The target is glutathione-dependent peroxiredoxin from Alphaproteobacteria.

Target sequence: MKISVGDTLPNATFQSMGDDGPVAHDIKDLTAGKKIVIFGLPGAYTNTCSTAHMPSFVRNAETIRANGVDAIYCLAVNDVHVMKSWAKDMGADVAQIGMLSDSDGSYTKEIGFDFTLPAVGFIGRSQRYSMIIENGVITSLNEEIERTTCDISGGETILDQL

Starting minibinder: SEQKRYQRFLKRLYKIFEEVLEEYKEKYGKDNLDFEDIMKDFKERVKEKLSDEDLELLEKQFKNNDDYAIMMADLEEKFEKR

Folding the sequences together gives this model.
């Protein structure tokens, strides 16, 4: 069932790569009593993700947090090693954007944001989106329709909704 | 910037495709369409509607990234879901 504004995020555990190895992150711990931003995308190192989507959050991260957001996370169907390397290459680590790995794509499929384009090797990847979550409840959701564009899901749009 | 301009061009390409698809559905019915015919018309309209400078920018970008292949697969999926 596809999530929408007003829904509570389904619980899941994600991994990121910490200084001493993989670190688990429970959605309930990330969201309880907090206002957070999650943006999702087809994958690390893909063109629009690297040239438009992630950069829009990197340049706006400090301003987003200054407007009452406790944390900003990128969620993708990639392993923790790829996500860590990409975050470094993009400056997302310096911008304090948390990288959450949905390594088997199961959460992305559960929330209804998966797509598959076999001709280009996208199997169970995440569509492009951004959302604001307050105490686990989705209060804003911006979904991209086209696979190659970043039109309404960028950091500037999130800022306008805060 | 060049990336913002490129993004606008990508959106325009999707819009042109949707126009062609909707015209073909209206004229022939959704069950009587051939993707190759639609793609031929789409490519002709892109050449008509974009300047040579814009087309050169798109070609330069498409040579340096995977967006052309992704867009073609995306358009085919949109056609299949018509």
């Amino acid at each position: 069932m596809k999530i929408s504004v007003g829904d509570t995020l389904p619980n899941a555990t994600f991994q990121s790569m910490g200084d001493d190895g993989p670190v688990a992150h429970d959605i309930k711990d990330l969201t309880a009593g907090k206002k957070i931003v999650i943006f999702g995308l087809p994958g690390a190192y893909t063109n629009t993700c690297s040239t438009a989507h992630m950069p829009s959050f990197v340049r706006n991260a400090e301003t987003i947090r200054a407007n009452g957001v406790d944390a900003i996370y990128c969620l993708a169907v990639n392993d923790v090693h790829v996500m860590k390397s990409w975050a470094k290459d993009m400056g997302a680590d310096v911008a304090q954007i948390g990288m959450l790995s949905d390594s088997d794509g199961s959460y992305t499929k559960e929330i209804g944001f998966d797509f598959t384009l076999p001709a280009v090797g996208f199997i169970g990847r995440s569509q492009r989106y951004s959302m604001i979550i307050e105490n686990g409840v989705i209060t804003s959701l911006n979904e991209e329709i086209e696979r190659t564009t970043c039109d309404i899901s960028g950091g500037e749009t999130i800022l306008d909704q805060l | 910037s060049e990336q913002k301009r490129y993004q606008r061009f990508l959106k325009r390409l999707y819009k042109i495709f949707e126009e062609v698809l909707e015209e073909y559905k209206e004229k022939y019915g959704k069950d009587n369409l051939d993707f190759e015919d639609i793609m031929k018309d789409f490519k002709e309209r892109v050449k008509e509607k974009l300047s040579d400078e814009d087309l050169e920018l798109l070609e330069k970008q498409f040579k340096n990234n995977d967006d052309y292949a992704i867009m073609m697969a995306d358009l085919e999926e949109k056609f299949e879901k018509r």

All structures and binding outcomes here were predicted by computation, and none was measured.

The first mutant combined K11->I, D67->G and A69->V, and it ranked far lower than the start. On binder helix 1, I11 still lay against target T149 and D151 but could not form lysine's salt bridge to D151. On helix 4, G67 gave up a hydrogen bond to target N47 and contact with T148, while position 69 only grazed target V120 either way. The lost polar links probably mattered most, and the start remained the running best.

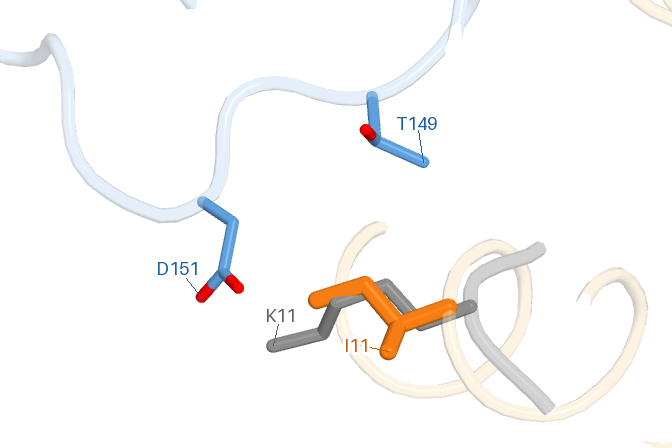
K11->I beside target T149 and D151, with the old side chain gray, the new one orange and the target's residues blue. These views use one predicted model apiece and draw its polar contacts as dashes; the text follows the consensus of the predictions, so the two can differ.

With F9->L and L33->I, computed binding went up. Neither position, one in helix 1 and one in a loop, made steady contact with the target before or after, so the effect was presumably indirect. Elsewhere, binder D74 gained a salt bridge to target R147, binder I70 reached the same arginine, and binder L10 met target T149, though some packing against target N47 and L117 disappeared. Both substitutions were carried forward.

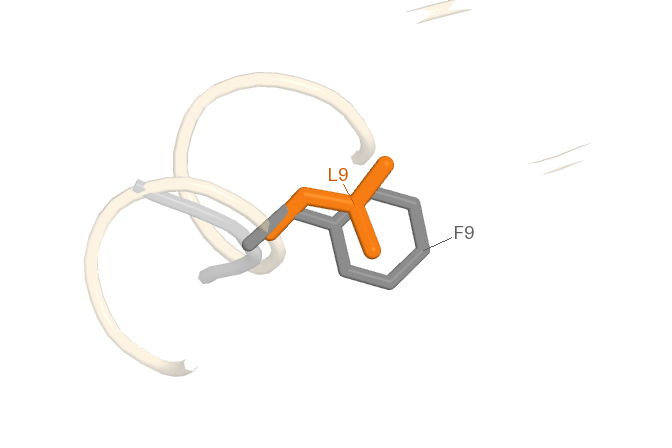
F9->L, with no target residue near enough to be drawn.

Adding R12->L, E18->D and D66->E gave a mutant that ranked higher. On helix 4, D66 had rested against hydrophobic target V120, whereas E66 lay along target T46 and N47 and hydrogen bonded to the N47 backbone. The extra methylene plausibly let the carboxylate reach a polar partner, although this substitution was not tested alone. Binder position 12 stayed off the interface, and position 18 stayed near the like charge of target E146. This became the running best.

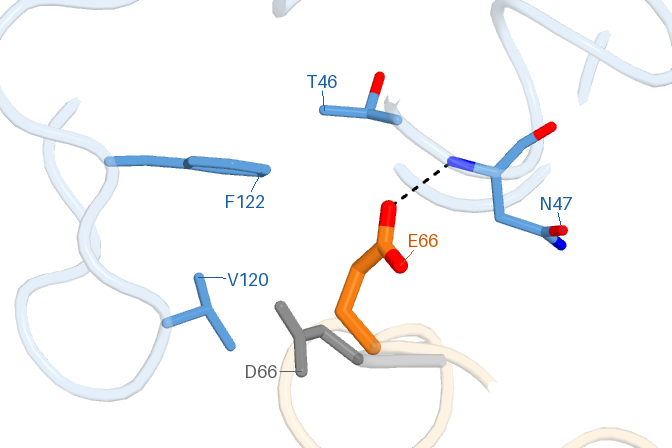
D66->E with target T46, N47, V120 and F122.

Computed binding dropped sharply with D74->N, E77->Q and K78->W, all on helix 4. Binder D74 and E77 had formed salt bridges with target R147, and binder K78 with target E146. The new amides still hydrogen bonded to R147 and the tryptophan still touched E146, but the charge pairing was gone. That suggested neutral contacts were a poor replacement on this charged target loop. The substitutions were discarded.

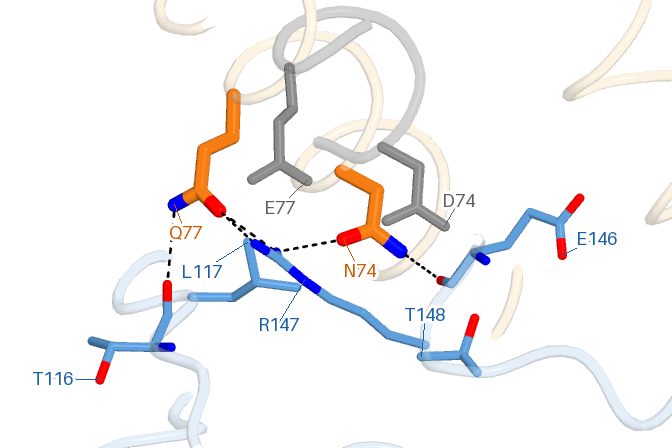
D74->N and E77->Q among target T116, L117, E146, R147 and T148.

A mutant carrying L10->F, E66->K and K78->R ranked far below the running best and was dropped. Binder L10 had sat against target T148 and T149, with binder E66 at target N47 and binder K78 at target E146. The mutant could not be placed reliably on the target, so there were no new contacts to interpret. Crowding by the phenyl ring and the charge reversal at 66 were possible causes.

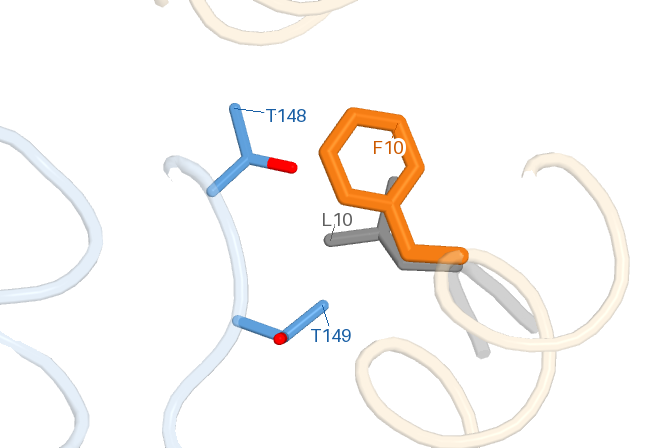
L10->F with target T148 and T149.

Y6->D with E66->A sent computed binding far down. Binder Y6 had only brushed target N47, and D6 made no lasting contact. A66 lost the glutamate's hold on target T46 and N47, consistent with that reach being useful. Binder Y14 also lost its hydrogen bond to target T148, and new ones from binder D67 to target T48 and T148 evidently did not compensate. Neither substitution was kept.

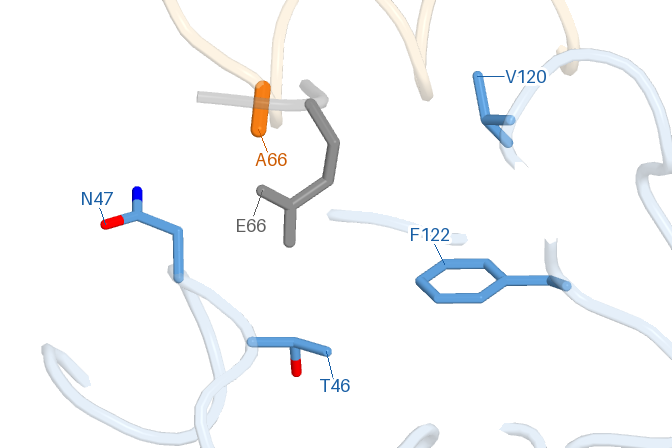
E66->A with target T46, N47, V120 and F122.

Next came Q3->P and N64->K, which ranked higher and became the running best. Binder Q3 had hydrogen bonded to target T51, which P3 hardly reached, and position 64 on helix 3 had no steady target contact in either form. The contacts did not explain the gain. Proline is often tolerated in the first turn of a helix, which may be why it could be accommodated here.

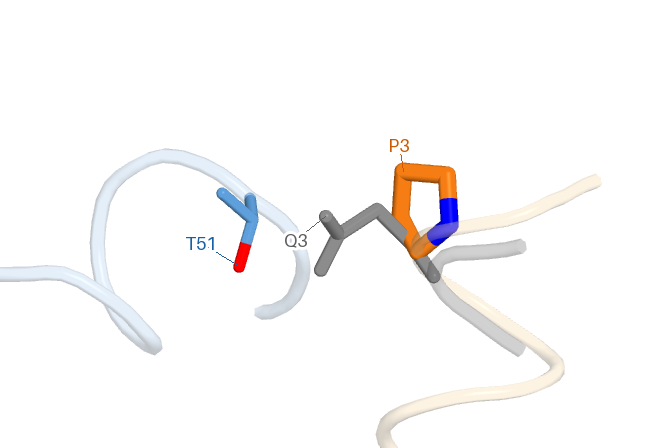
Q3->P beside target T51.

The combination of K11->E, E66->I and E77->S ranked much lower and was set aside. At binder position 11, a salt bridge with target D151 turned into a close approach of like charges. I66 traded target T46 and N47 for V120 and F122, and S77 lost the salt bridge to target R147. Each substitution removed a polar interaction, so any of them could have contributed.

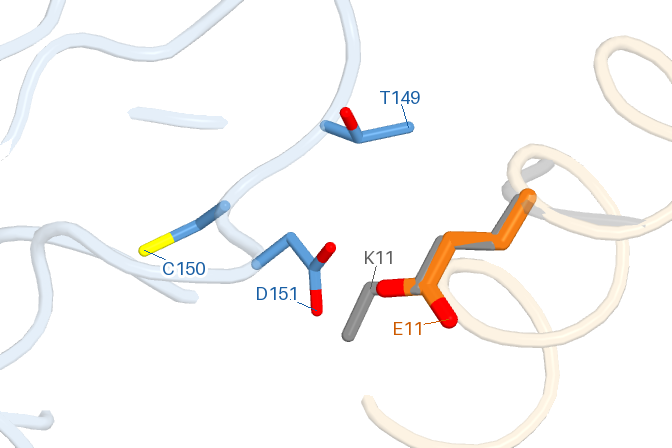
K11->E with target T149, C150 and D151.

With Q7->F, Y14->K and D74->E, computed binding fell steeply, and the running best stood. Binder Q7 had hydrogen bonded to the backbone of target T148 and C150, binder Y14 to T148, and binder D74 to the backbone of target R147. No trustworthy arrangement of the new complex emerged, leaving the cause uncertain. A phenyl ring cannot supply glutamine's hydrogen bonds, and glutamate may have kept the charge at 74 while misplacing it.

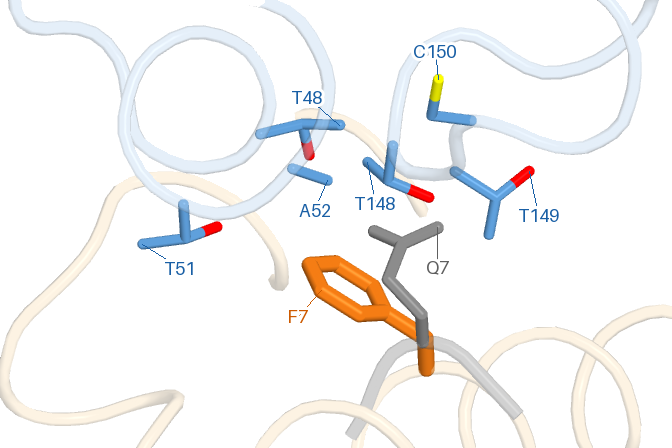
Q7->F with target T48, T51, A52 and T148 through C150.

Q7->S paired with K11->Y ranked far lower. S7 made no stable contact, probably being too short to reach the target backbone at T148 and C150. Y11 merely skimmed target D151, where lysine had formed a salt bridge. Polarity alone seemed insufficient at these helix 1 positions, and Q7 and K11 were retained.

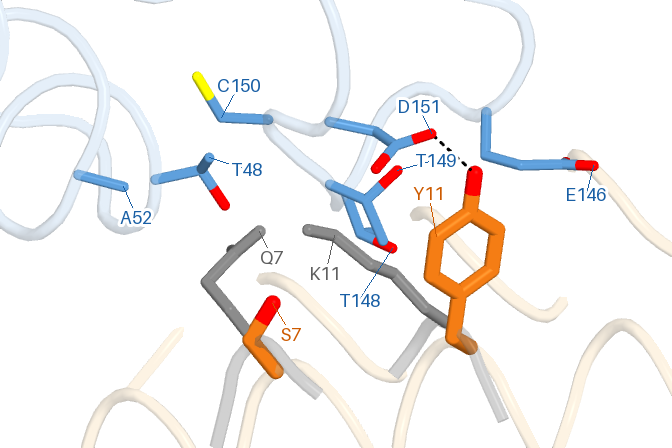
Q7->S and K11->Y with target residues including A52 and T148 through D151.

After Y6->W and A73->L, computed binding was essentially unchanged. W6 remained at the fringe of target N47, like the tyrosine. On helix 4, L73 kept alanine's contact with target L117 and added F115 and R147. There appeared to be room for leucine, but the added contact brought no net benefit in this pairing, so the running best stayed as it was.

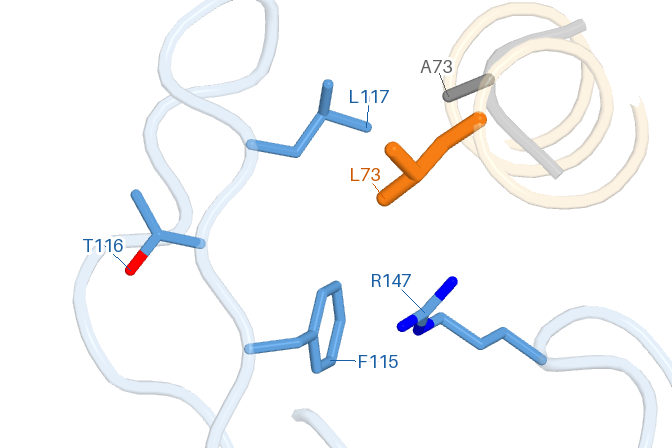
A73->L with target F115, T116, L117 and R147.

The mutant with P3->V and L10->K ranked lower and was not kept. Binder position 3 remained marginal to target T51. K10 made new hydrogen bonds to target T48 and the T148 backbone, while binder Q7 lost its own bond to that backbone and its contacts with target A52 and T149. The lysine may have gained its interactions at its neighbor's expense.

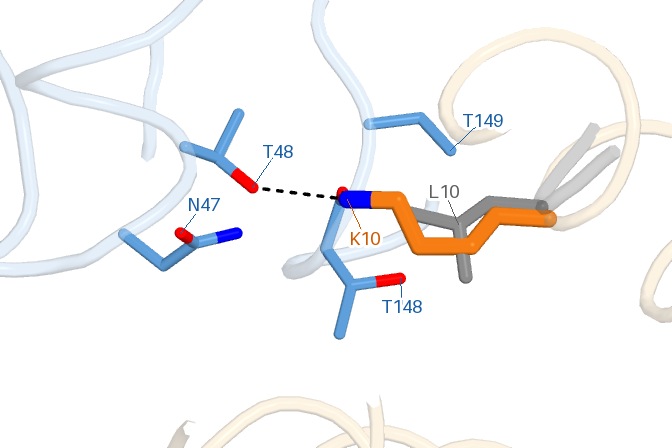
L10->K with target N47, T48, T148 and T149.

M71->H and A73->Y brought computed binding down. Binder position 71 still only grazed target T148, and Y73 leaned on target L117 as alanine had. These similar contacts offered no explanation for the decline, and both substitutions were left behind.

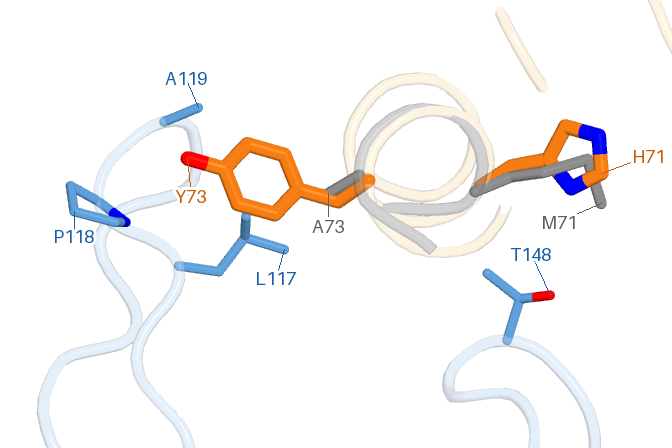
A73->Y and M71->H with target L117, P118, A119 and T148.

Together, Y14->F, D74->L and E77->M ranked far lower. F14 stayed against the target loop but lacked the hydroxyl that had bonded to T148. L74 and M77 gave up the salt bridges to target R147, with the leucine settling against target L117 and the methionine scarcely reaching it. Hydrophobic contact apparently could not replace those polar links, and the running best was unchanged.

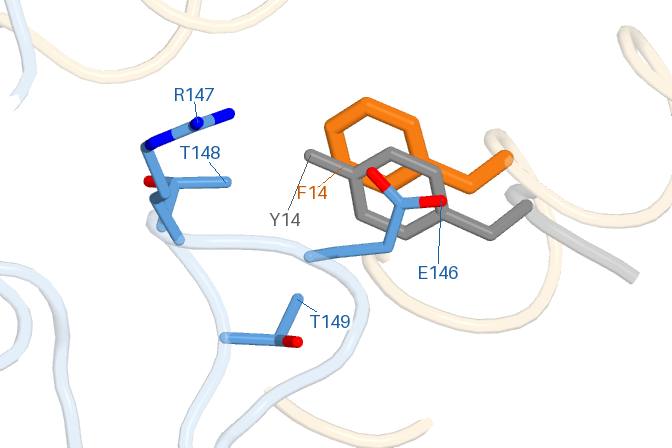
Y14->F with target E146, R147, T148 and T149.

For A73->I with D74->W, computed binding went down a long way, and the pair was rejected. I73 left target L117 and only brushed R147, while W74 had no steady target contact. Binder I70 also lost target F122, and binder K78 no longer lay against target E146. Removing the aspartate's grip on R147 was a likely cause, though the added bulk may also have shifted helix 4.

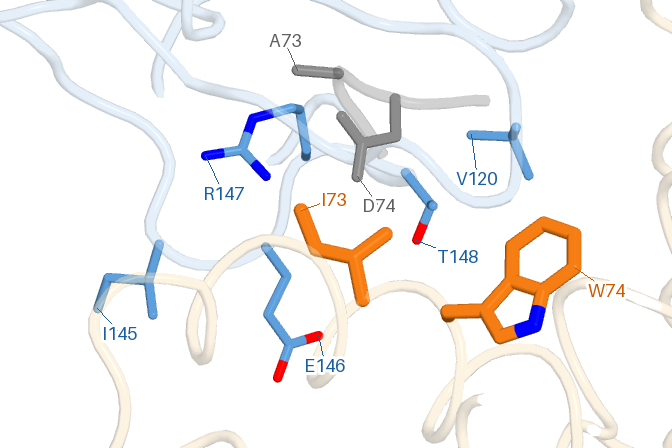
D74->W and A73->I, with the old binder laid onto the new pose, near target V120 and I145 through T148.

The best design overall was the mutant that introduced Q3->P and N64->K, which also carried F9->L, L33->I, R12->L, E18->D and D66->E. It ranked far higher than the start, and its interface was predicted with confidence.

Final sequence: SEPKRYQRLLKLLYKIFDEVLEEYKEKYGKDNIDFEDIMKDFKERVKEKLSDEDLELLEKQFKKNEDYAIMMADLEEKFEKR

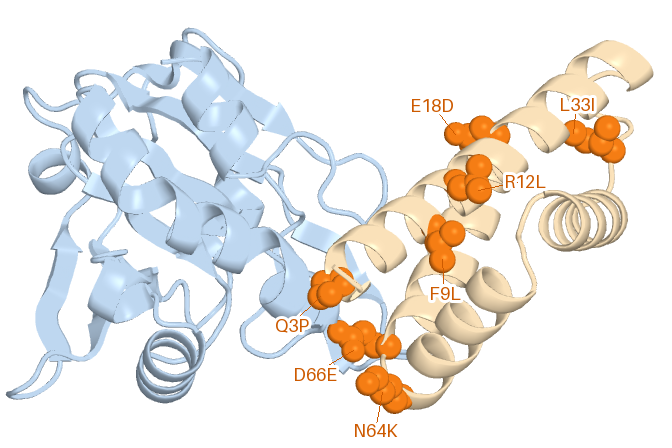
The whole final complex, with the target pale blue, the binder pale orange and side chains that differ from the start as orange spheres.

The predictions favored a binder that held the target's E146 to D151 loop with helices 1 and 4. On binder helix 1, that meant a glutamine at 7 to reach the target backbone, a leucine at 10 against T148 and T149, a lysine at 11 for D151, and a tyrosine at 14 to hydrogen bond to T148. On helix 4, it meant acidic D74 and E77 for target R147 and basic K78 for target E146. Binder E66 and D67 supplied hydrogen bonds to target N47, while binder I70 covered the hydrophobic target residues L117, V120 and F122. Alanine sufficed at binder position 73.

The predictions disfavored removing or reversing the paired charges, shortening or enlarging binder Q7, and putting a ring or a charge at position 10. Every mutant that replaced binder K11, E66 or D74 ranked far lower. Since substitutions always came in groups, these preferences remain inferences. The gains in computed binding came with the central polar contacts intact, through substitutions at the edge of the interface or away from it.